# Reading a nanobody's footprint on the RNase P protein

## The target and its site

The target is the ribonuclease P protein component from Brevibacillus borstelensis, the protein partner of the RNA-based enzyme that trims precursor tRNAs. The sequence used here may be one domain of it.

Target sequence: MHRSHRLRKNEQFQEVFQKGNSAANKQFVLYSAKQEGQAAFRAGISVSKKIGNAVIRNRVKRLIREALSRLESKIPSGLDLIIIARPGVEAMSLDAIEQSLVHVMKRAKVIRQVPVQNHKRG

The binder is a nanobody, a single antibody domain that mostly grips its target with three loops, CDR1, CDR2 and CDR3. Its residues are numbered straight along the chain, not by an antibody scheme.

Starting binder sequence: QVQLQESGGGLVQAGGSLRLSCAASGQLYDILSLGWFRQAPGKEREFVALINTVGDTTYYADSVQGRFTISRDNAETTVYLQMNSLKPEDTAVYYCAAAKRMDVRPESEYAYWGQGTQVTVSS

Backbone model:
């Protein structure tokens, strides 16, 4: 995940957490809030200390960032997201994490569901 | 469809201790916090303590800080309220409550409630 897609400040984190809408599944809690403008989405990742030591938590963060990079084209502009990993995620593959993120993003209504057959790619 | 069941209420002397339990069952993946409210006779229901289900962060009302401890059993989705140094002012019906948010919110944002358990602290 590129640095341009990261939440930068604790104040931004707190604002999304306070004002945003929440959705959850077994692996993730997702908070989402609209930006004032239509800039590219930003995401913050929080991994509970219950998941493991710093090495394990950093690996989980890396996998989530990779999954978000794969999903970049499916995430609308103008959104700030907080993704909170729940216990059990440390045992998941990148593909499983991606599928679970899609699931929770659909529940949060923050993923584009329609443009699978959009020919503008090719 | 979440069900909350309190237990552990009763009569106790001032200065004594009591432990409340709240067993949660049903579809729990949307429940991001569990906690306790209480209602004394003739008063509005007030917040007591909350624990989130993600990082186990705890929150306490000022009136109980340092005397009450909220904790959770991860295996059984049971929340406990250990109440020490009890005062007559702690006499109330204690309700377990659950929300789809991780932080303390107004009472109206708690989606599920238990039936309540009476705690009476004698002077």

Nobody has measured binding here: every structure and every outcome below comes from a structure prediction model.

The starting design meets a surface that is part greasy, part basic. The target offers F17, V29, Y31 and I84 as hydrophobic or aromatic footholds, with K50, R86 and R107 supplying positive charge. In the binder, CDR1 lies near R86, R107 and V29, CDR2 reaches K50, and CDR3 runs along F17, S22, Y31 and I84. Each step alters one or more binder residues in the incumbent, the best design so far.

## Three loops on one surface

Would swapping the starting design for the Y29L, G55Y, D103F variant improve our predicted hit? In CDR1, Y29 packs against the target's N25 and R107, hydrogen-bonds to R107, and uses its backbone to bond R86. G55 in CDR2 has no steady contact, and D103 in CDR3 only grazes F17. Yes, an improvement is predicted, and this triple variant becomes the incumbent. L29 keeps the backbone bond to R86 but now sits against K26. Y55 hydrogen-bonds to S46 and packs on I84, F103 packs on F17, and the binder's framework residue E76 gains a salt bridge with K50. The added aromatic contacts may help, though the three substitutions can't be separated.

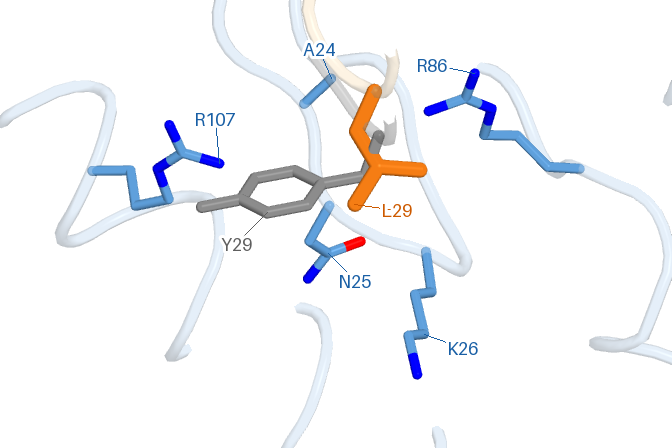
Close-up of Y29L, with the old side chain in gray, the new one in orange, and the target's A24, N25, K26, R86 and R107 in blue. Each close-up shows one of several predicted models, with close polar atoms joined by dashes; the discussion ignores those that don't recur across predictions.

Relative to the incumbent, would L29Q plus L32I be expected to raise or lower predicted binding? Both are in CDR1: L29 rests on the target's K26 and bonds R86 through its backbone, while L32 packs on V29. The prediction is that they lower it, and by a large margin; the incumbent stays. The model no longer places either residue with confidence, so the contacts can't say which substitution matters more.

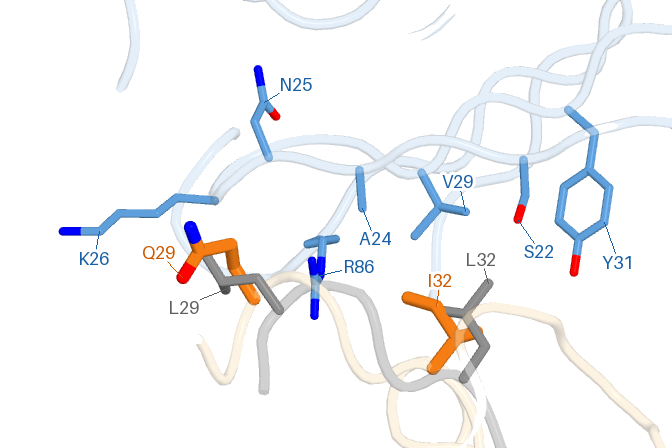
Close-up of L29Q and L32I near the target's K26, V29, Y31 and R86.

I'm tempted to drop D30G, L32S, F103Y from the panel. Would that mean missing a better predicted binder? In CDR1, D30 forms a salt bridge with the target's R107 and L32 packs on V29; in CDR3, F103 covers F17. No, drop it; binding is predicted to decline sharply, and the incumbent holds. No confident placement survives for any of the three. Losing a negative charge beside R107 and a greasy side chain beside V29 probably contributes, but their shares are unknown.

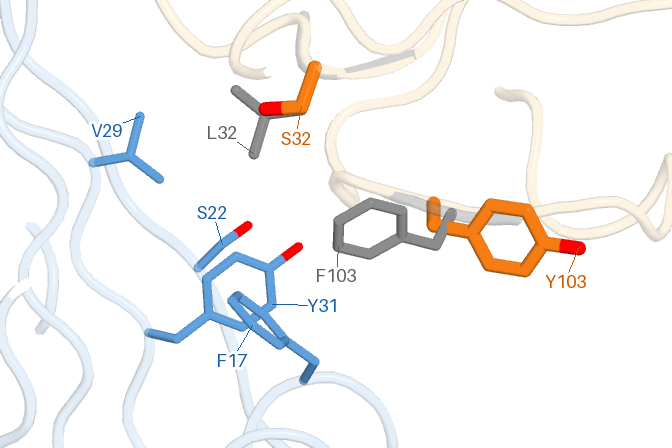
Close-up of L32S and F103Y, with the variant laid onto the earlier design's pose, near the target's F17, S22, V29 and Y31.

## The second loop and its neighbors

I'm working through a panel of designs and would appreciate your view: is T57N predicted to make the binder stick better? T57 is in CDR2 and has no steady contact with the target. No, binding is predicted to stay roughly where it was, so the incumbent is kept. N57 has no steady contact either, which fits a position that plays little direct part in the interface.

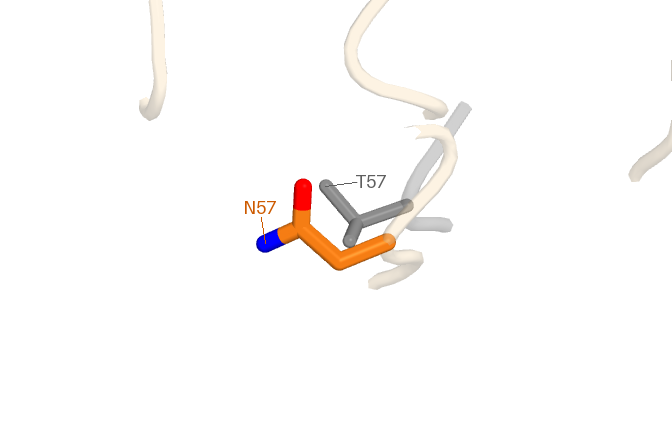
Close-up of T57N, with no target residue close enough to be drawn.

Can the Y55L, D56L, M102L variant out-bind the incumbent in the model? In CDR2, Y55 hydrogen-bonds to the target's S46 and packs on I84, and D56 forms a salt bridge with K50. In CDR3, M102 packs on F17, Y31 and I84 and bonds Y31 through its backbone. No, it is predicted to fall short, and the incumbent remains. L55 still packs on I84, joined there by V54, but the bond to S46 is gone. L56 lies against K50 without a charge to pair with it, and L102 loses I84. Those lost polar and charged links are a likely cause, though not one that can be pinned to a single residue.

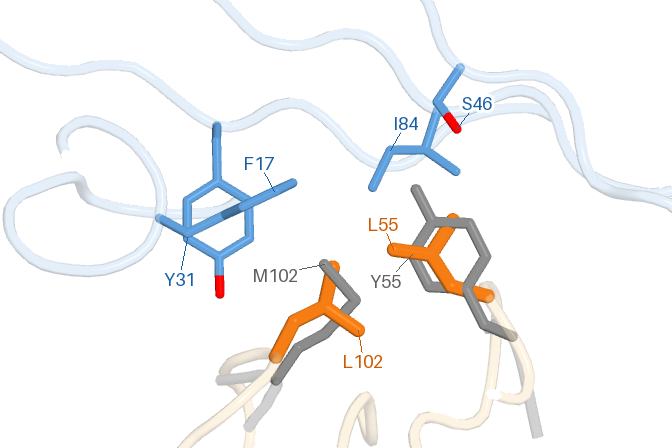
Close-up of Y55L and M102L beside the target's F17, Y31, S46 and I84.

Would swapping the incumbent for the L29R, Y55F variant improve the predicted hit? L29 in CDR1 touches the target's K26 and holds R86 by its backbone; Y55 in CDR2 bonds S46 and packs on I84. No, it's a severe setback by prediction, and the incumbent carries on. Neither new residue is confidently placed. An arginine at 29 would bring positive charge toward K26 and R86, a plausible source of repulsion, but Y55F changes at the same time.

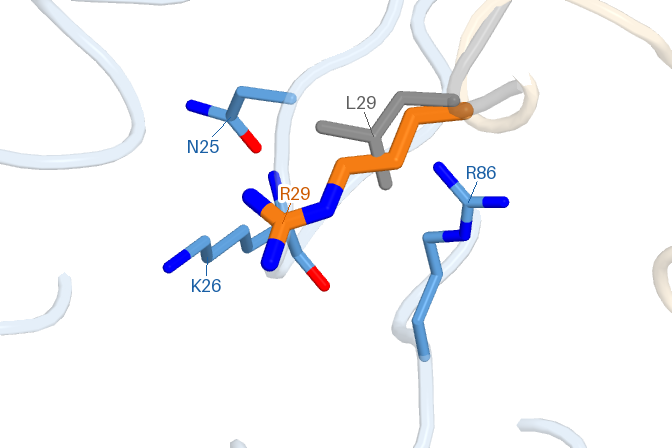
Close-up of L29R, with the variant laid onto the earlier design's pose, near the target's N25, K26 and R86.

## From the V29 strand to the third loop

Relative to the incumbent, would L32W be expected to raise or lower predicted binding? L32, in CDR1, packs on the target's V29, and this time it changes alone. The model predicts a large drop; the incumbent is unchanged. The confident pose is lost. Tryptophan is much bulkier than leucine, so it may simply not fit in the space beside V29.

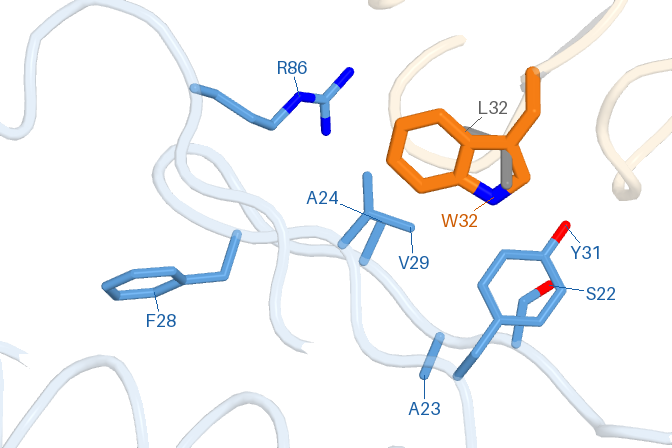
Close-up of L32W, with the variant laid onto the earlier design's pose, near the target's F28, V29, Y31 and R86.

I'm tempted to drop D56W plus F103I. Would that mean missing a better predicted binder? D56 in CDR2 pairs with the target's K50, and F103 in CDR3 packs on F17. No, drop it; binding is expected to decline steeply, and the incumbent stays. Neither replacement is placed with confidence. The pair removes a negative charge near K50 and an aromatic ring near F17, and either loss could matter.

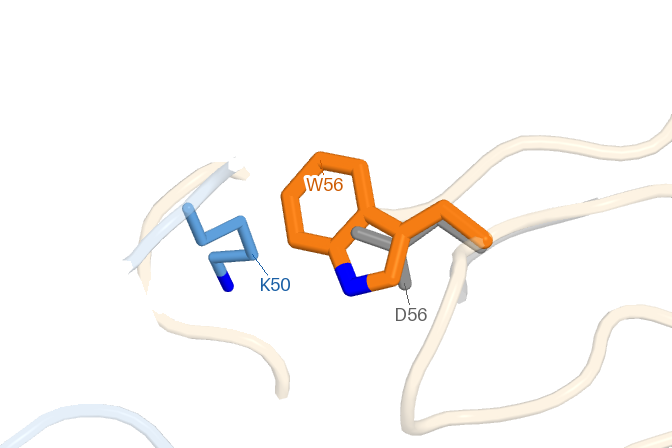
Close-up of D56W beside the target's K50.

Another from the panel, and again I'd value your view: is K100Q, R101H, M102F predicted to make the binder stick better? These are three neighbors in CDR3. K100 bonds the target's S22 through its backbone, the side chain of R101 bonds the backbone of F17, Q18 and G20, and M102 packs on F17, Y31 and I84 while its backbone bonds Y31. No, it is predicted to make binding much worse, so the incumbent survives. All three lose a confident placement, and changing them together hides which one counts most.

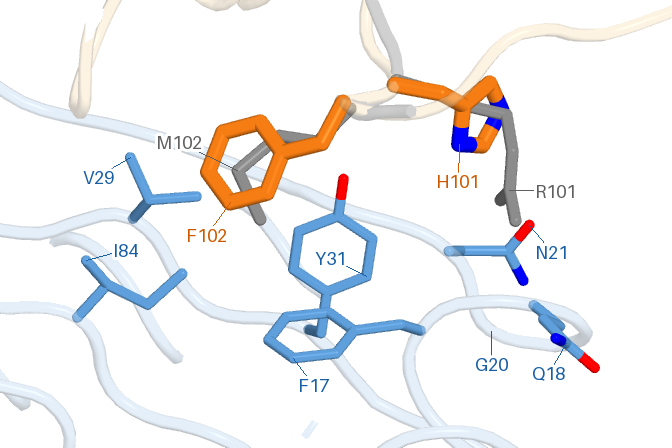
Close-up of R101H and M102F near the target's F17, Q18, G20, Y31 and I84.

## The first loop beside R107

Can the D30S variant out-bind the incumbent in the model? D30, in CDR1, forms a salt bridge with the target's R107. No, it is predicted to fall short, and the incumbent is kept. S30 makes no steady contact. Serine is uncharged, so the likeliest reason is the loss of attraction to a basic residue.

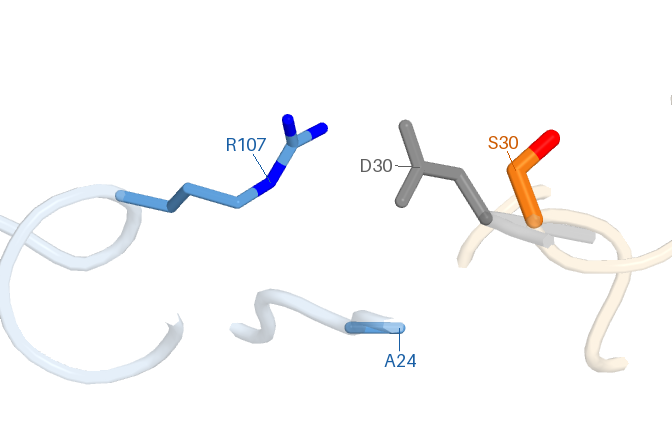
Close-up of D30S near the target's A24 and R107.

Would swapping the incumbent for the L29Y, F103W variant improve the predicted hit? L29 sits on the target's K26 with a backbone bond to R86, and F103 packs on F17. Yes, an improvement is predicted, and the variant carrying this pair becomes the incumbent. Y29 now packs on A24, N25 and K26, keeps the R86 bond and adds a hydrogen bond to R107. W103 still packs on F17. Tyrosine's wider reach at 29 is a reasonable explanation, but W103 arrives with it.

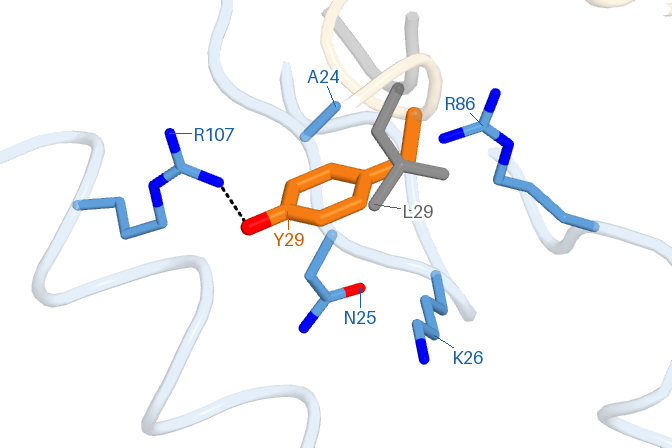
Close-up of L29Y near the target's A24, N25, K26, R86 and R107.

Relative to the new incumbent, would Y29L, Y55D, R101N be expected to raise or lower predicted binding? Y29 has the contacts just described, Y55 bonds the target's S46 and packs on I84, and the R101 side chain bonds the backbone of F17 and G20. The predicted effect is a heavy loss; the incumbent stands. L29 only skims its former neighbors, D55 brushes S48 and K50, and N101 bonds and packs on Y31 instead. The loss of contact at 29 and 55 fits the decline, without dividing the blame.

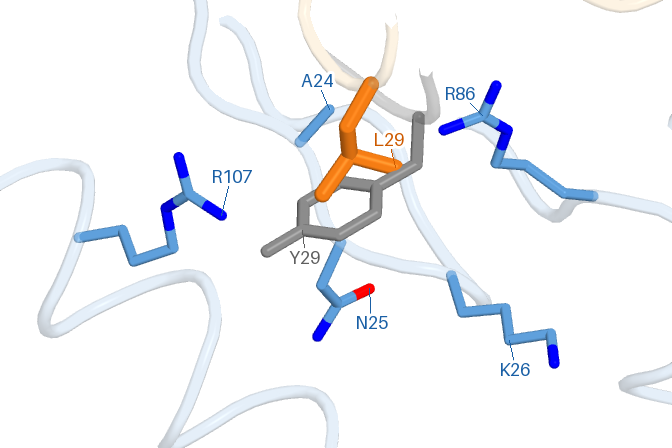
Close-up of Y29L near the target's A24, N25, K26, R86 and R107.

I'm tempted to drop D30E. Would that mean missing a better predicted binder? D30 pairs with the target's R107, and glutamate carries the same charge on a longer side chain. Yes, keep it; it is predicted to bind better and becomes the incumbent. Oddly, E30 shows no steady contact, not even the old salt bridge. The contacts therefore don't explain the gain, though a negative charge does remain in this basic neighborhood.

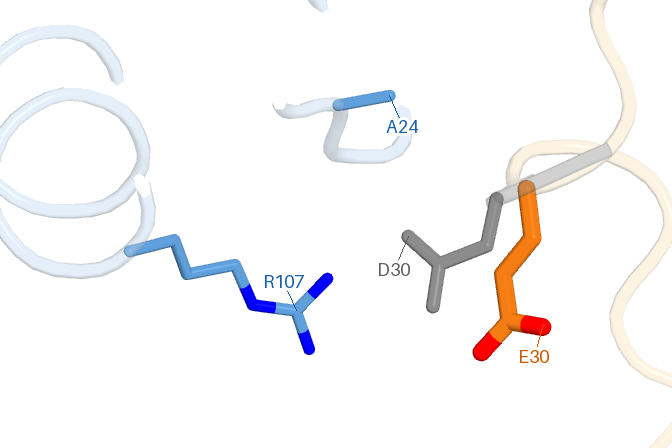
Close-up of D30E near the target's A24 and R107.

## K50, I84 and the middle of the third loop

Back to the panel for another opinion: is D56E predicted to make the binder stick better? D56, in CDR2, forms a salt bridge with the target's K50. No, binding is predicted to stay about the same, so the incumbent is retained. E56 keeps the salt bridge and also packs on K50. Preserving the charge probably accounts for the tie.

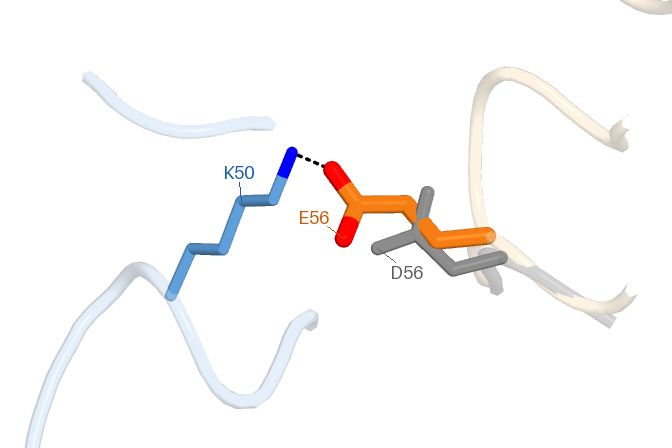
Close-up of D56E beside the target's K50.

Can the M102V variant out-bind the incumbent in the model? M102, in CDR3, packs on the target's F17, Y31 and I84, and its backbone bonds Y31. No, it is predicted to fall well short, and the incumbent remains. V102 keeps the backbone bond and its packing on Y31 but loses F17 and I84. Valine is smaller than methionine, so it likely covers less of the greasy surface.

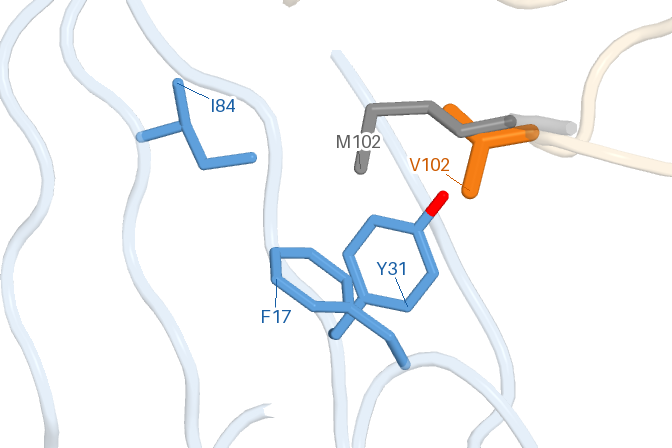
Close-up of M102V near the target's F17, Y31 and I84.

Would swapping the incumbent for the I31W, K100Y variant improve the predicted hit? I31 in CDR1 only grazes the target's R86, while K100 in CDR3 bonds S22 through its backbone. No, a large setback is predicted; the incumbent is untouched. W31 has no steady contact and Y100 merely skims S22. The lost bond to S22 may be part of the reason, but the two substitutions come together.

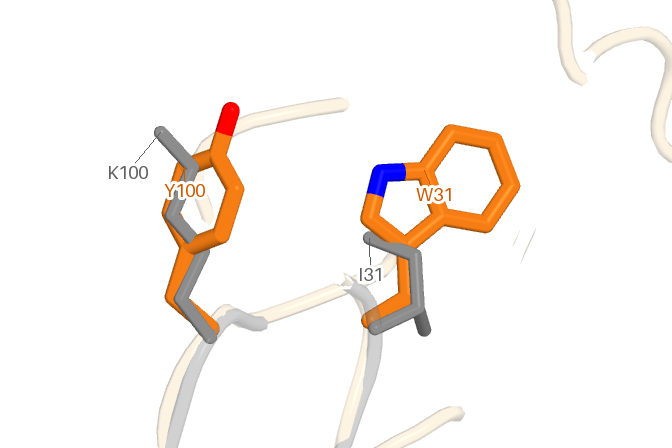
Close-up of I31W and K100Y, with no target residue close enough to be drawn.

Relative to the incumbent, would Y55N plus M102I be expected to raise or lower predicted binding? Y55 bonds the target's S46 and packs on I84; M102 packs on F17, Y31 and I84 and bonds Y31 by its backbone. A decline is predicted, and by a wide margin, so the incumbent is kept. Neither new residue is confidently placed. Both old side chains touch I84, so weaker cover there is a fair guess.

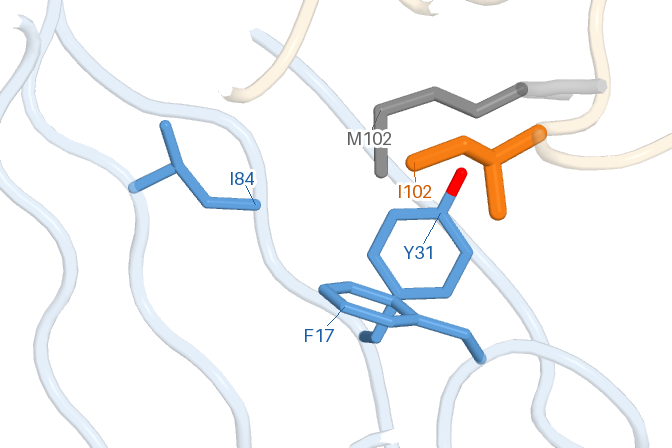
Close-up of M102I near the target's F17, Y31 and I84.

The best design overall is therefore the incumbent from the D30E step. It differs from the starting design by D30E, G55Y and D103W, with Y29 back in place, and its predicted gain over the start is large. The model is only moderately confident in its interface.

Final binder sequence: QVQLQESGGGLVQAGGSLRLSCAASGQLYEILSLGWFRQAPGKEREFVALINTVYDTTYYADSVQGRFTISRDNAETTVYLQMNSLKPEDTAVYYCAAAKRMWVRPESEYAYWGQGTQVTVSS

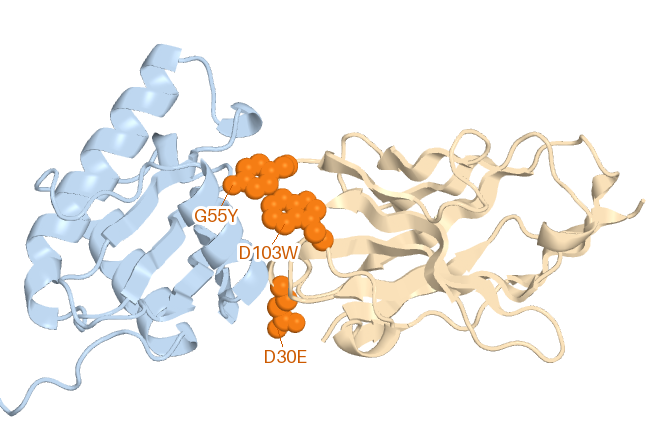
The whole final complex, with the target in pale blue, the binder in pale orange, and the side chains that differ from the start as orange spheres.

## What this target wants from a binder

The predictions favor greasy cover over the target's F17, Y31 and I84, framed by negative charge near its basic residues. M102 is central: valine alone is predicted to cost a great deal, and leucine, phenylalanine and isoleucine all appear in losing combinations. Position 103 favors a large aromatic facing F17; phenylalanine and tryptophan appear in winning combinations, while tyrosine and isoleucine appear in losing ones.

Position 55 favors tyrosine, which reaches both S46 and I84. Leucine, phenylalanine, aspartate and asparagine are all predicted to do worse there, though always alongside other changes. Position 56 wants an acid for K50, and aspartate and glutamate are predicted to serve about equally. Position 30 also favors an acid: by prediction serine alone is worse and glutamate better, for reasons the contacts leave partly open.

Position 32 favors leucine against V29, and tryptophan alone is a clear thing to avoid. Position 29 favors tyrosine, with leucine workable in one background, while glutamine and arginine appear only in losing combinations. K100 and R101 are best left alone on present evidence, although neither is tested by itself. Position 57 looks tolerant, at least of asparagine.